# Substitutions in a minibinder against ribonuclease P protein

The target is the ribonuclease P protein component from Actinomycetes.

Target sequence: MLPAPHRMRRSADFEQTVRRGARGGRTTLVVHLTTTDLGPQGPVVGLVVSRAVGNAVVRNRVKRRLRALVRDRLGDLPADARVVVRALAPAAAASSADLASDLDGGLRTARRRAAEGTTGGRGRRAPAVTS

Starting binder: SEFETEEELEEKREYLRFIKRGFRRGLRKLKRVYRRSKDPEDKARIKLFIEKYEKDLEIMEKNKASDFSMEELNEAFLNLILLEELVEWYKARQ

Predicted structure:
Amino acid sequence: MLPAPHRMRRSADFEQTVRRGARGGRTTLVVHLTTTDLGPQGPVVGLVVSRAVGNAVVRNRVKRRLRALVRDRLGDLPADARVVVRALAPAAAASSADLASDLDGGLRTARRRAAEGTTGGRGRRAPAVTS
Amino acid sequence: SEFETEEELEEKREYLRFIKRGFRRGLRKLKRVYRRSKDPEDKARIKLFIEKYEKDLEIMEKNKASDFSMEELNEAFLNLILLEELVEWYKARQ
């Protein structure tokens, strides 16, 4: 479980991060990242594990693994960051190393795009359908 | 949490209502794109998406906000964003 100050609990934060945030997509997950005007209160992270990942047992395992990976990286995130991580179907079969690599890559891409002013995921290919 | 406060439940009601309105609007647009699409492969894919999103909306229409966790509502919102992006992507191919 992420420490309470770092857990995203408000729907408005989730909506703003997903709609207005920069995206970093990888095979097993997508990262959405934005910064808040409310000052550097520490990073806040939301995690969603798609139904396409599997049944509840599988989704809870993926959720636990990603939560641990995110927790270990909180110190590396900007203090004003708002981050949403969405696990995709391939996360079900991914190794911990694959998840870590994808999380790091997704964060790096999202942070670069946020710094460049690139926002919202205007994909160059059809959006993936998850459920 | 064992209990939701009335404020938390009201937030979920507003969120669910917002998401449902978005789905209704997005589905109307996707159906219009479907009717206008001339590429048979695109048309078949759009039809499958319409069917998927109609099922998602039906679930939200048949249940109360209290029947959903915030994580489930957040996933529904992400699906709304994907629906909006699908509409724009297929419109651009017209």

All structures and outcomes here are computed predictions, and none has been verified by measurement.

## Step 1: F77K/N79D

Could F77K/N79D tighten the hold of the starting binder, the initial reference?

Result: No, a looser hold is predicted. In binder helix 3, F77 lies against target F14, E15, V18 and R19, while N79 only grazes target R86. The variant cannot be placed reliably. Lost aromatic packing is a plausible cause, but neither substitution is tested alone.

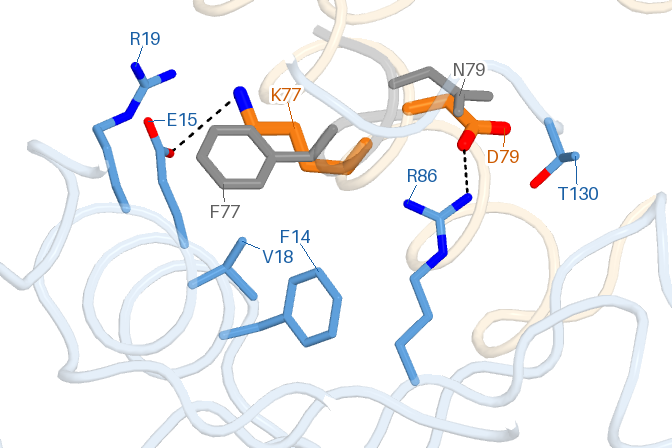
F77K/N79D near target F14, E15, V18, R19 and R86, with old side chains gray, new ones orange and target residues blue. The close-ups each come from a single predicted structure, whose polar contacts are dashed; some don't hold up in repeat predictions, and the text doesn't count them.

## Step 2: L78V/E85M

What happens to binding in the L78V/E85M variant?

Result: It likely goes down. In the reference's helix 3, L78 nestles among target F14, V18, V48 and R86, and E85 forms a salt bridge with target R23. The new contacts are uncertain, but valine's shorter reach, methionine's lack of charge, or both could be responsible.

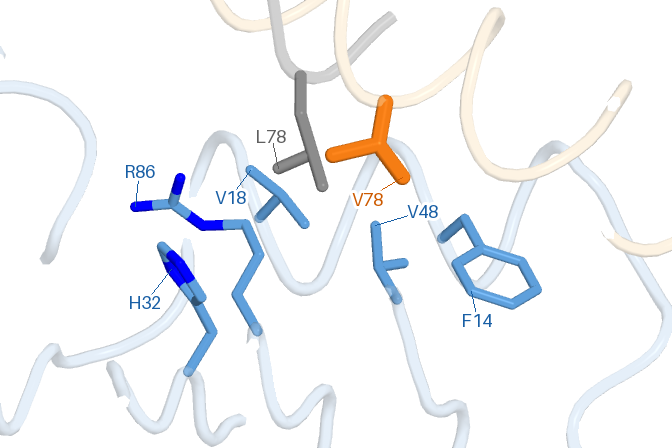
L78V with target F14, V18, H32, V48 and R86.

## Step 3: E84D

What consequence would you predict for target engagement from E84D?

Result: Probably weaker engagement. Binder E84, in helix 3, pairs with target R19. Aspartate keeps the charge but is one carbon shorter, so it may struggle to reach the arginine, although there is no dependable model to show this.

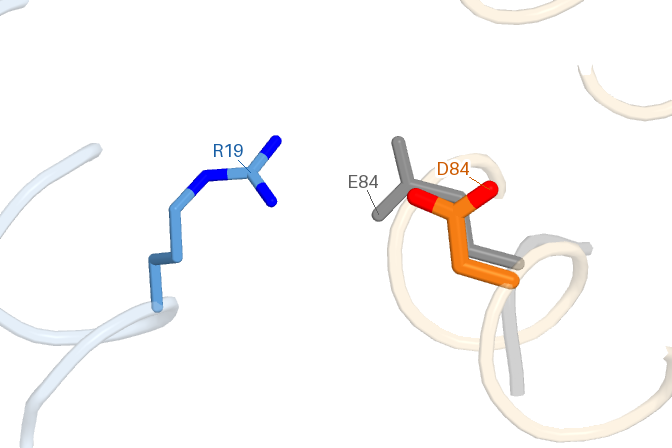
E84D beside target R19.

## Step 4: W89Y

How does W89Y alter the interaction between binder and target?

Result: It leaves the predicted interaction about the same, and the reference keeps W89. Near the end of helix 3, either ring rests on target R125, A126 and P127, suggesting that a smaller aromatic suffices. A salt bridge also appears between binder E72 and target R51, without evident net benefit.

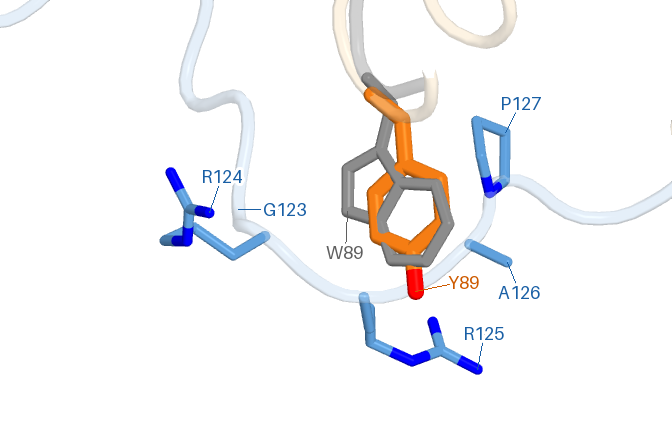
W89Y alongside target residues G123 to P127.

## Step 5: Y15P

Plainly put, does Y15P help or harm binding?

Result: It is expected to harm it. Binder Y15 leans on target S11 from helix 1. The variant's placement is unclear, but proline removes the aromatic ring and cannot donate a backbone hydrogen bond, so it may both lose the contact and distort the helix.

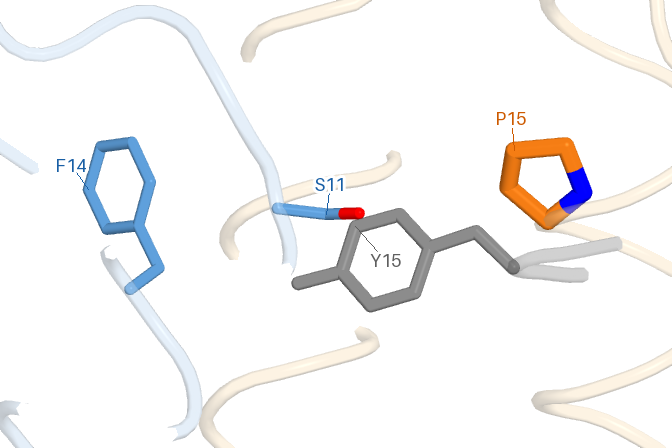
Y15P near target S11 and F14.

## Step 6: N74G/L80I

Could N74G/L80I give the binder a tighter hold on the target?

Result: No, the predicted hold is far looser. In binder helix 3, N74 sits against target F14, while L80 merely brushes target R19. No trustworthy arrangement emerges for the variant. Glycine may cost both packing and helix stability, though the isoleucine could also contribute.

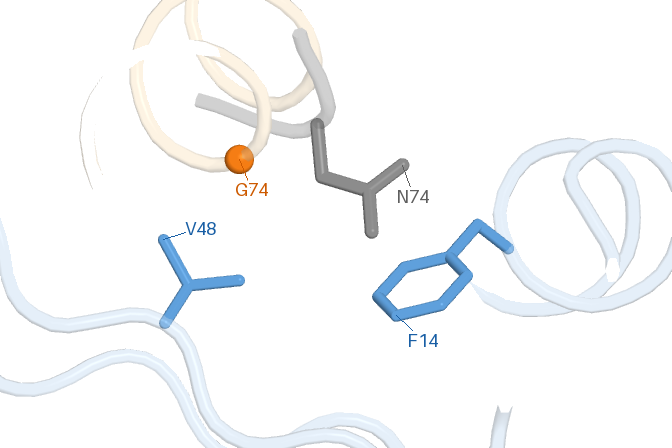
N74G with target F14 and V48.

## Step 7: E75Y

What happens to binding in the E75Y variant?

Result: It likely drops. Binder E75, in helix 3, fits against target V48, S50 and R51 and hydrogen-bonds to the R51 backbone. A bulky, neutral tyrosine may be a poor substitute for a carboxylate beside this arginine, though its own contacts are unresolved.

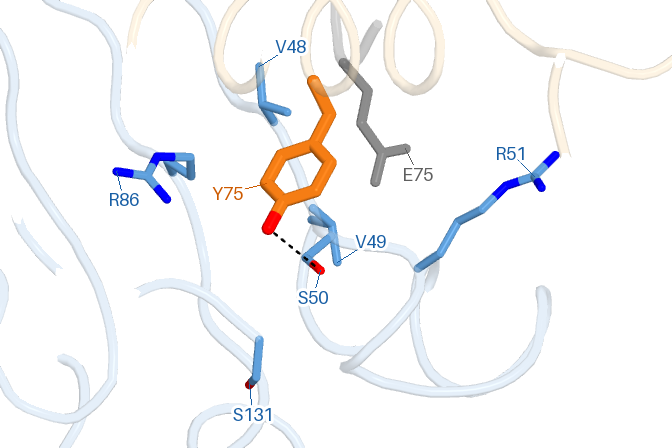
E75Y among target V48, S50, R51 and R86.

## Step 8: F77T/L78E

What do you predict F77T/L78E does to target engagement?

Result: Probably much weaker engagement. Binder F77 and L78 together cover the hydrophobic patch formed by target F14, V18 and V48. The variant has no reliable bound position. A small threonine and a charged glutamate presumably cover this patch poorly, but their effects cannot be separated.

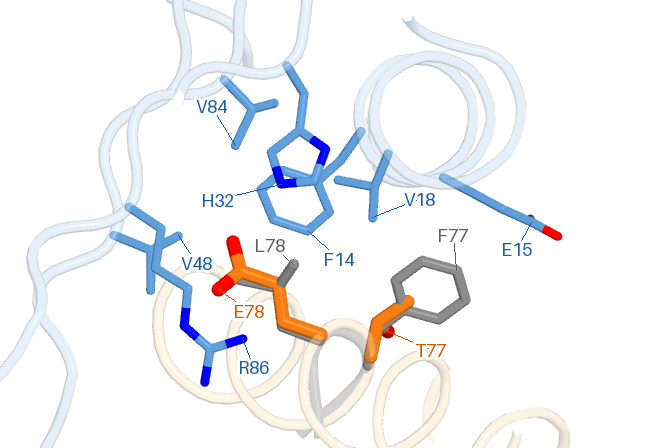
F77T/L78E laid onto the reference's pose, with target F14, V18, V48 and R86.

## Step 9: F77N

How does F77N alter the interaction with the target?

Result: The modelled interaction is diminished. This single substitution isolates binder position 77. Although the new geometry is uncertain, a small polar amide probably cannot replace the ring's broad contact with target F14, E15, V18 and R19.

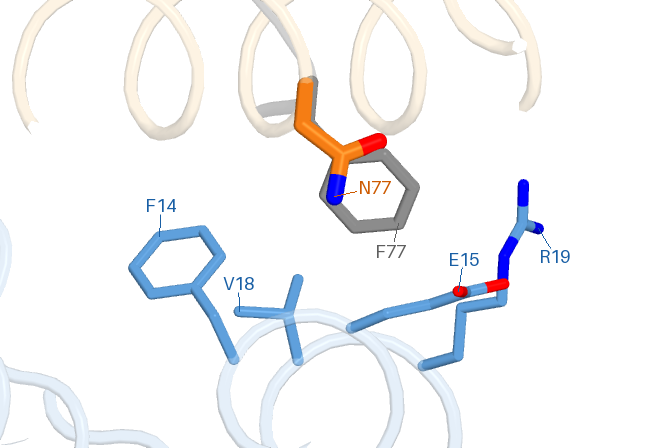
F77N overlaid on the reference's pose, with target F14, E15, V18 and R19.

## Step 10: E11Y

Does E11Y help or harm binding?

Result: It harms predicted binding. From helix 1, binder E11 hydrogen-bonds to both the backbone and side chain of target S11. Where tyrosine would sit is unclear, but its single hydroxyl may not reproduce the bonds made by a carboxylate.

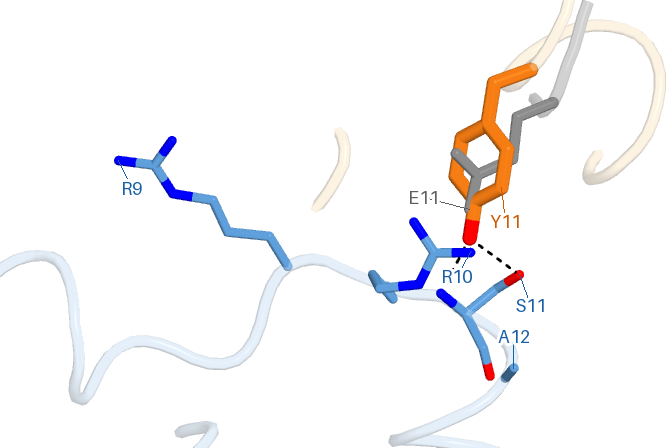
E11Y beside target R9, R10, S11 and A12.

## Step 11: L78Y/I81V

Could L78Y/I81V give the binder a tighter hold?

Result: Yes, a far tighter hold is predicted, and this variant becomes the reference. Binder Y78 keeps leucine's contacts with target V18 and R86, lies less against F14 and V48, and adds packing and a hydrogen bond to H32. Nearby in helix 3, binder V81 touches target V18 as well as R19, isoleucine's partner.

Elsewhere, binder E71 and E75 gain salt bridges to target R67 and R86, respectively, while some contacts with target S11 and V48 disappear. Tyrosine's ring and hydroxyl may suit this partly polar site, but the gain belongs to the pair of substitutions.

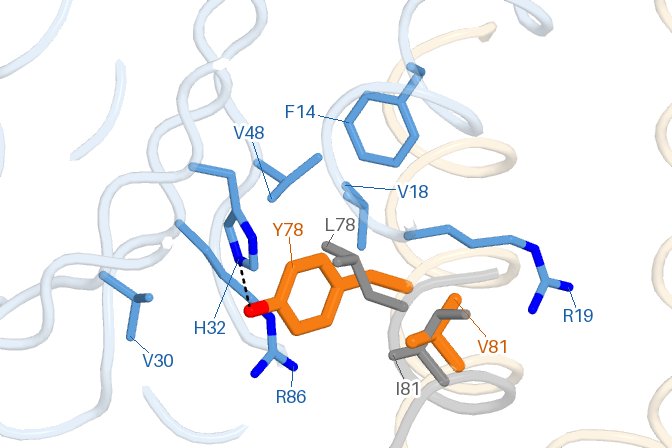
L78Y/I81V with target F14, V18, R19, H32 and R86.

## Step 12: Y15H/E85T

What happens to binding when Y15H/E85T is added to the new reference?

Result: It likely falls sharply. Binder Y15 contacts target S11, and binder E85 pairs with target R23. The variant cannot be positioned with confidence. Threonine, like methionine in step 2, cannot form that salt bridge, but both steps include a second substitution that may share the blame.

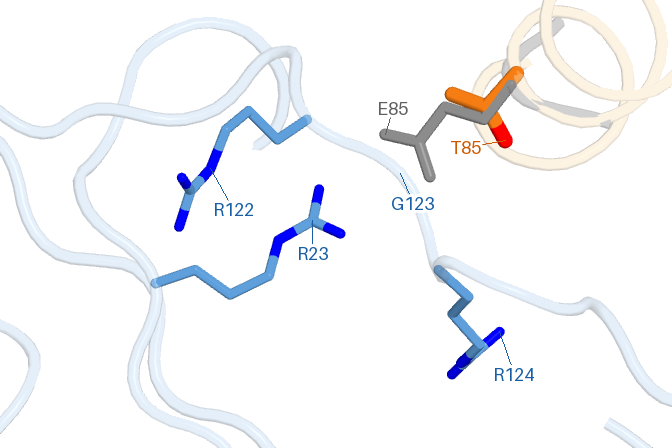
E85T laid onto the reference's pose, with target R23, R122, G123 and R124.

## Step 13: E71R

What consequence do you expect E71R to have for target engagement?

Result: Probably far weaker engagement. Early in helix 3, binder E71 forms salt bridges with target K63 and R67. Arginine reverses the charge and presumably turns attraction into repulsion, though no firm structure is available to confirm it.

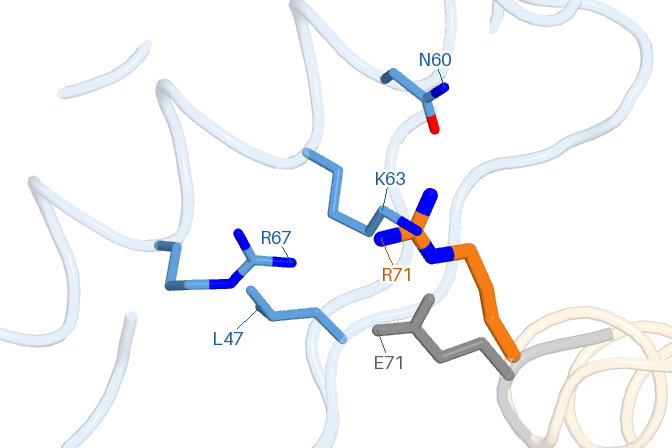
E71R overlaid on the reference's pose, near target N60, K63 and R67.

## Step 14: L86V

How does L86V alter the interaction between binder and target?

Result: The predicted interaction is enhanced, and V86 joins the reference. Both leucine and the smaller valine meet target P127 from helix 3, a nonpolar pairing in either case. The contacts do not explain the improvement.

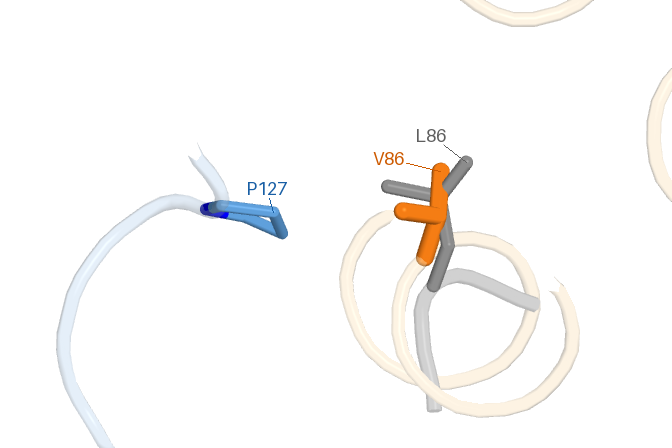
L86V beside target P127.

## Step 15: I59L/N74E

In plain terms, does I59L/N74E help or harm binding?

Result: It is predicted to harm it greatly. Binder I59, in helix 2, hardly reaches target R51, whereas N74 rests on target F14. The variant's contacts are unknown. A longer, charged side chain may fit badly against that ring, but an effect of I59L cannot be excluded.

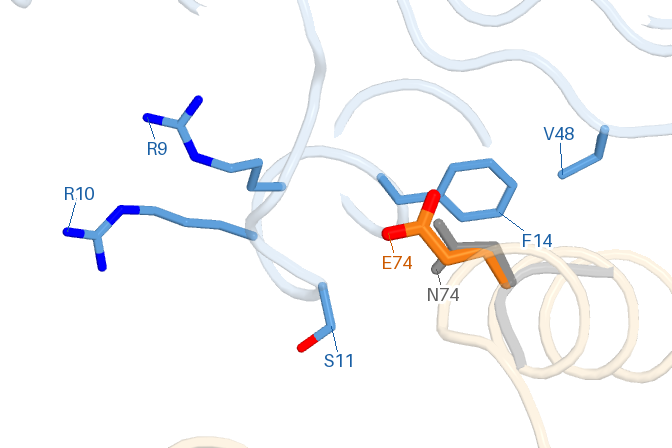
N74E laid onto the reference's pose, with target R10, S11, F14 and V48.

## Step 16: F18R

Could F18R tighten the binder's hold on the target?

Result: Yes, the computed hold is tighter, and the reference takes on R18. In helix 1, binder F18 scarcely meets target E15, whereas arginine forms a salt bridge with it, the likely source of the gain. Binder E11 also gains a salt bridge to target R10 and hydrogen bonds to target S11. Meanwhile, binder E71 loses its bridge to target R67, and binder Y78 its remaining contact with target F14.

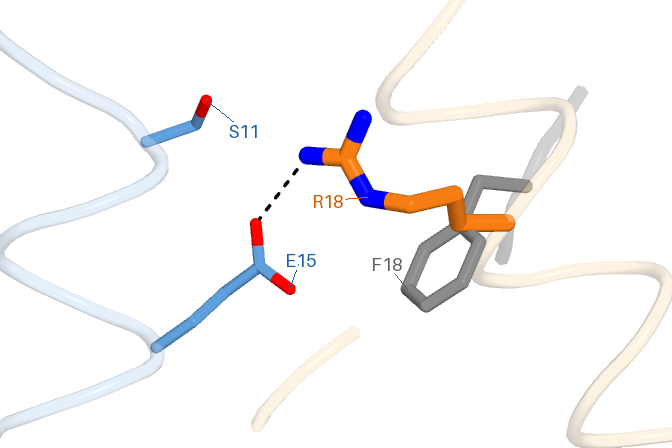
F18R with target S11 and E15.

## Step 17: E75R/Y78Q

What happens to binding in the E75R/Y78Q variant?

Result: It likely goes down. Binder R75 still touches target V48, but hydrogen-bonds to the backbone of V49 instead of R51, and brings positive charge close to target R51 and R59. Binder Q78 retains contact with target R86 but loses V18 and H32. Binder L48 and K52 also part from target V129. Repulsion and lost packing may both contribute.

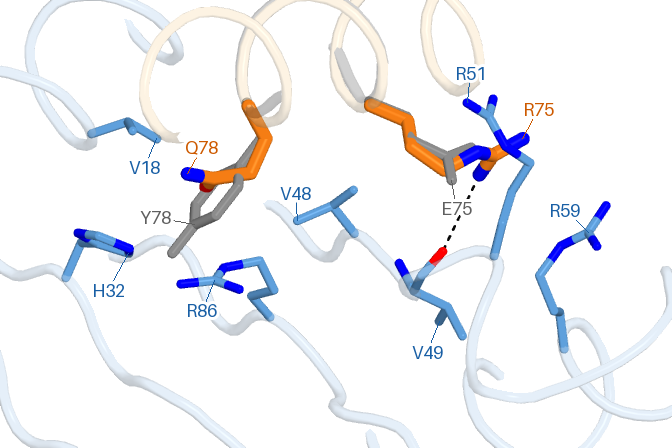
E75R/Y78Q among target V18, H32, V49, R51, R59 and R86.

## Step 18: Y78L

What would you predict for target engagement after Y78L?

Result: Probably weaker engagement, so the reference keeps Y78. Leucine regains contact with target F14 and V48 but gives up the packing and hydrogen bond with target H32. Because binder V81 stays, this comparison suggests that tyrosine contributes in its own right, plausibly through H32.

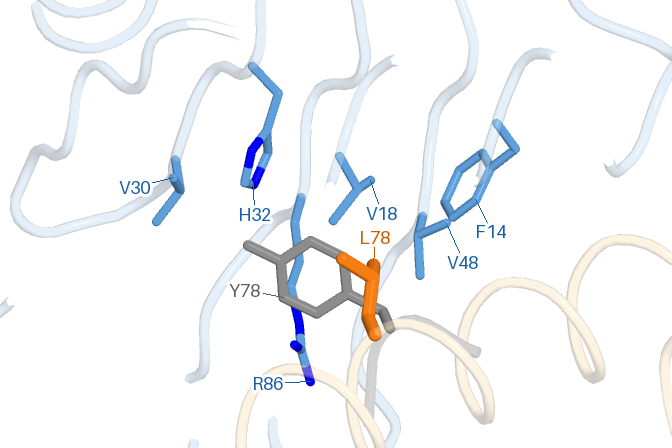
Y78L with target F14, V18, H32, V48 and R86.

## The best design and what the target favors

The best design overall is the step 16 variant, carrying F18R/L78Y/I81V/L86V. It is predicted to bind far better than the start.

Final sequence: SEFETEEELEEKREYLRRIKRGFRRGLRKLKRVYRRSKDPEDKARIKLFIEKYEKDLEIMEKNKASDFSMEELNEAFYNLVLLEEVVEWYKARQ

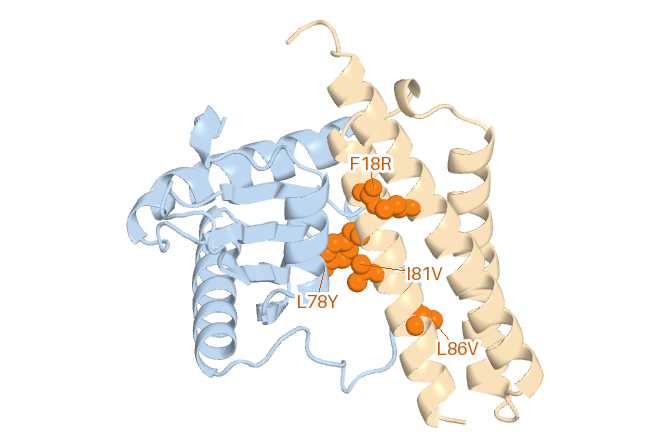
The whole final complex, with the target pale blue, the binder pale orange and side chains that differ from the start as orange spheres.

The predictions favor an interface centered on binder helix 3. F77 supplies a broad ring over target F14 and V18, and Y78 combines packing with a hydrogen bond to target H32. N74 is worth keeping and V81 is compatible, although neither position is tested alone. Further along the binder, valine is preferred to leucine at 86, and either tryptophan or tyrosine serves at 89.

Around this core, the predictions favor complementary charges and hydrogen bonds. Binder glutamates at 71, 75, 84 and 85 face target K63, the R51 backbone, R19 and R23, respectively. In binder helix 1, E11 and Y15 engage target S11, and R18 pairs with target E15.

They argue against small polar or charged replacements at binder positions 77 and 78, shortening E84, swapping E11 or E75 for tyrosine, putting proline or glycine at helical contact positions, and placing positive charge opposite the target's lysine and arginines.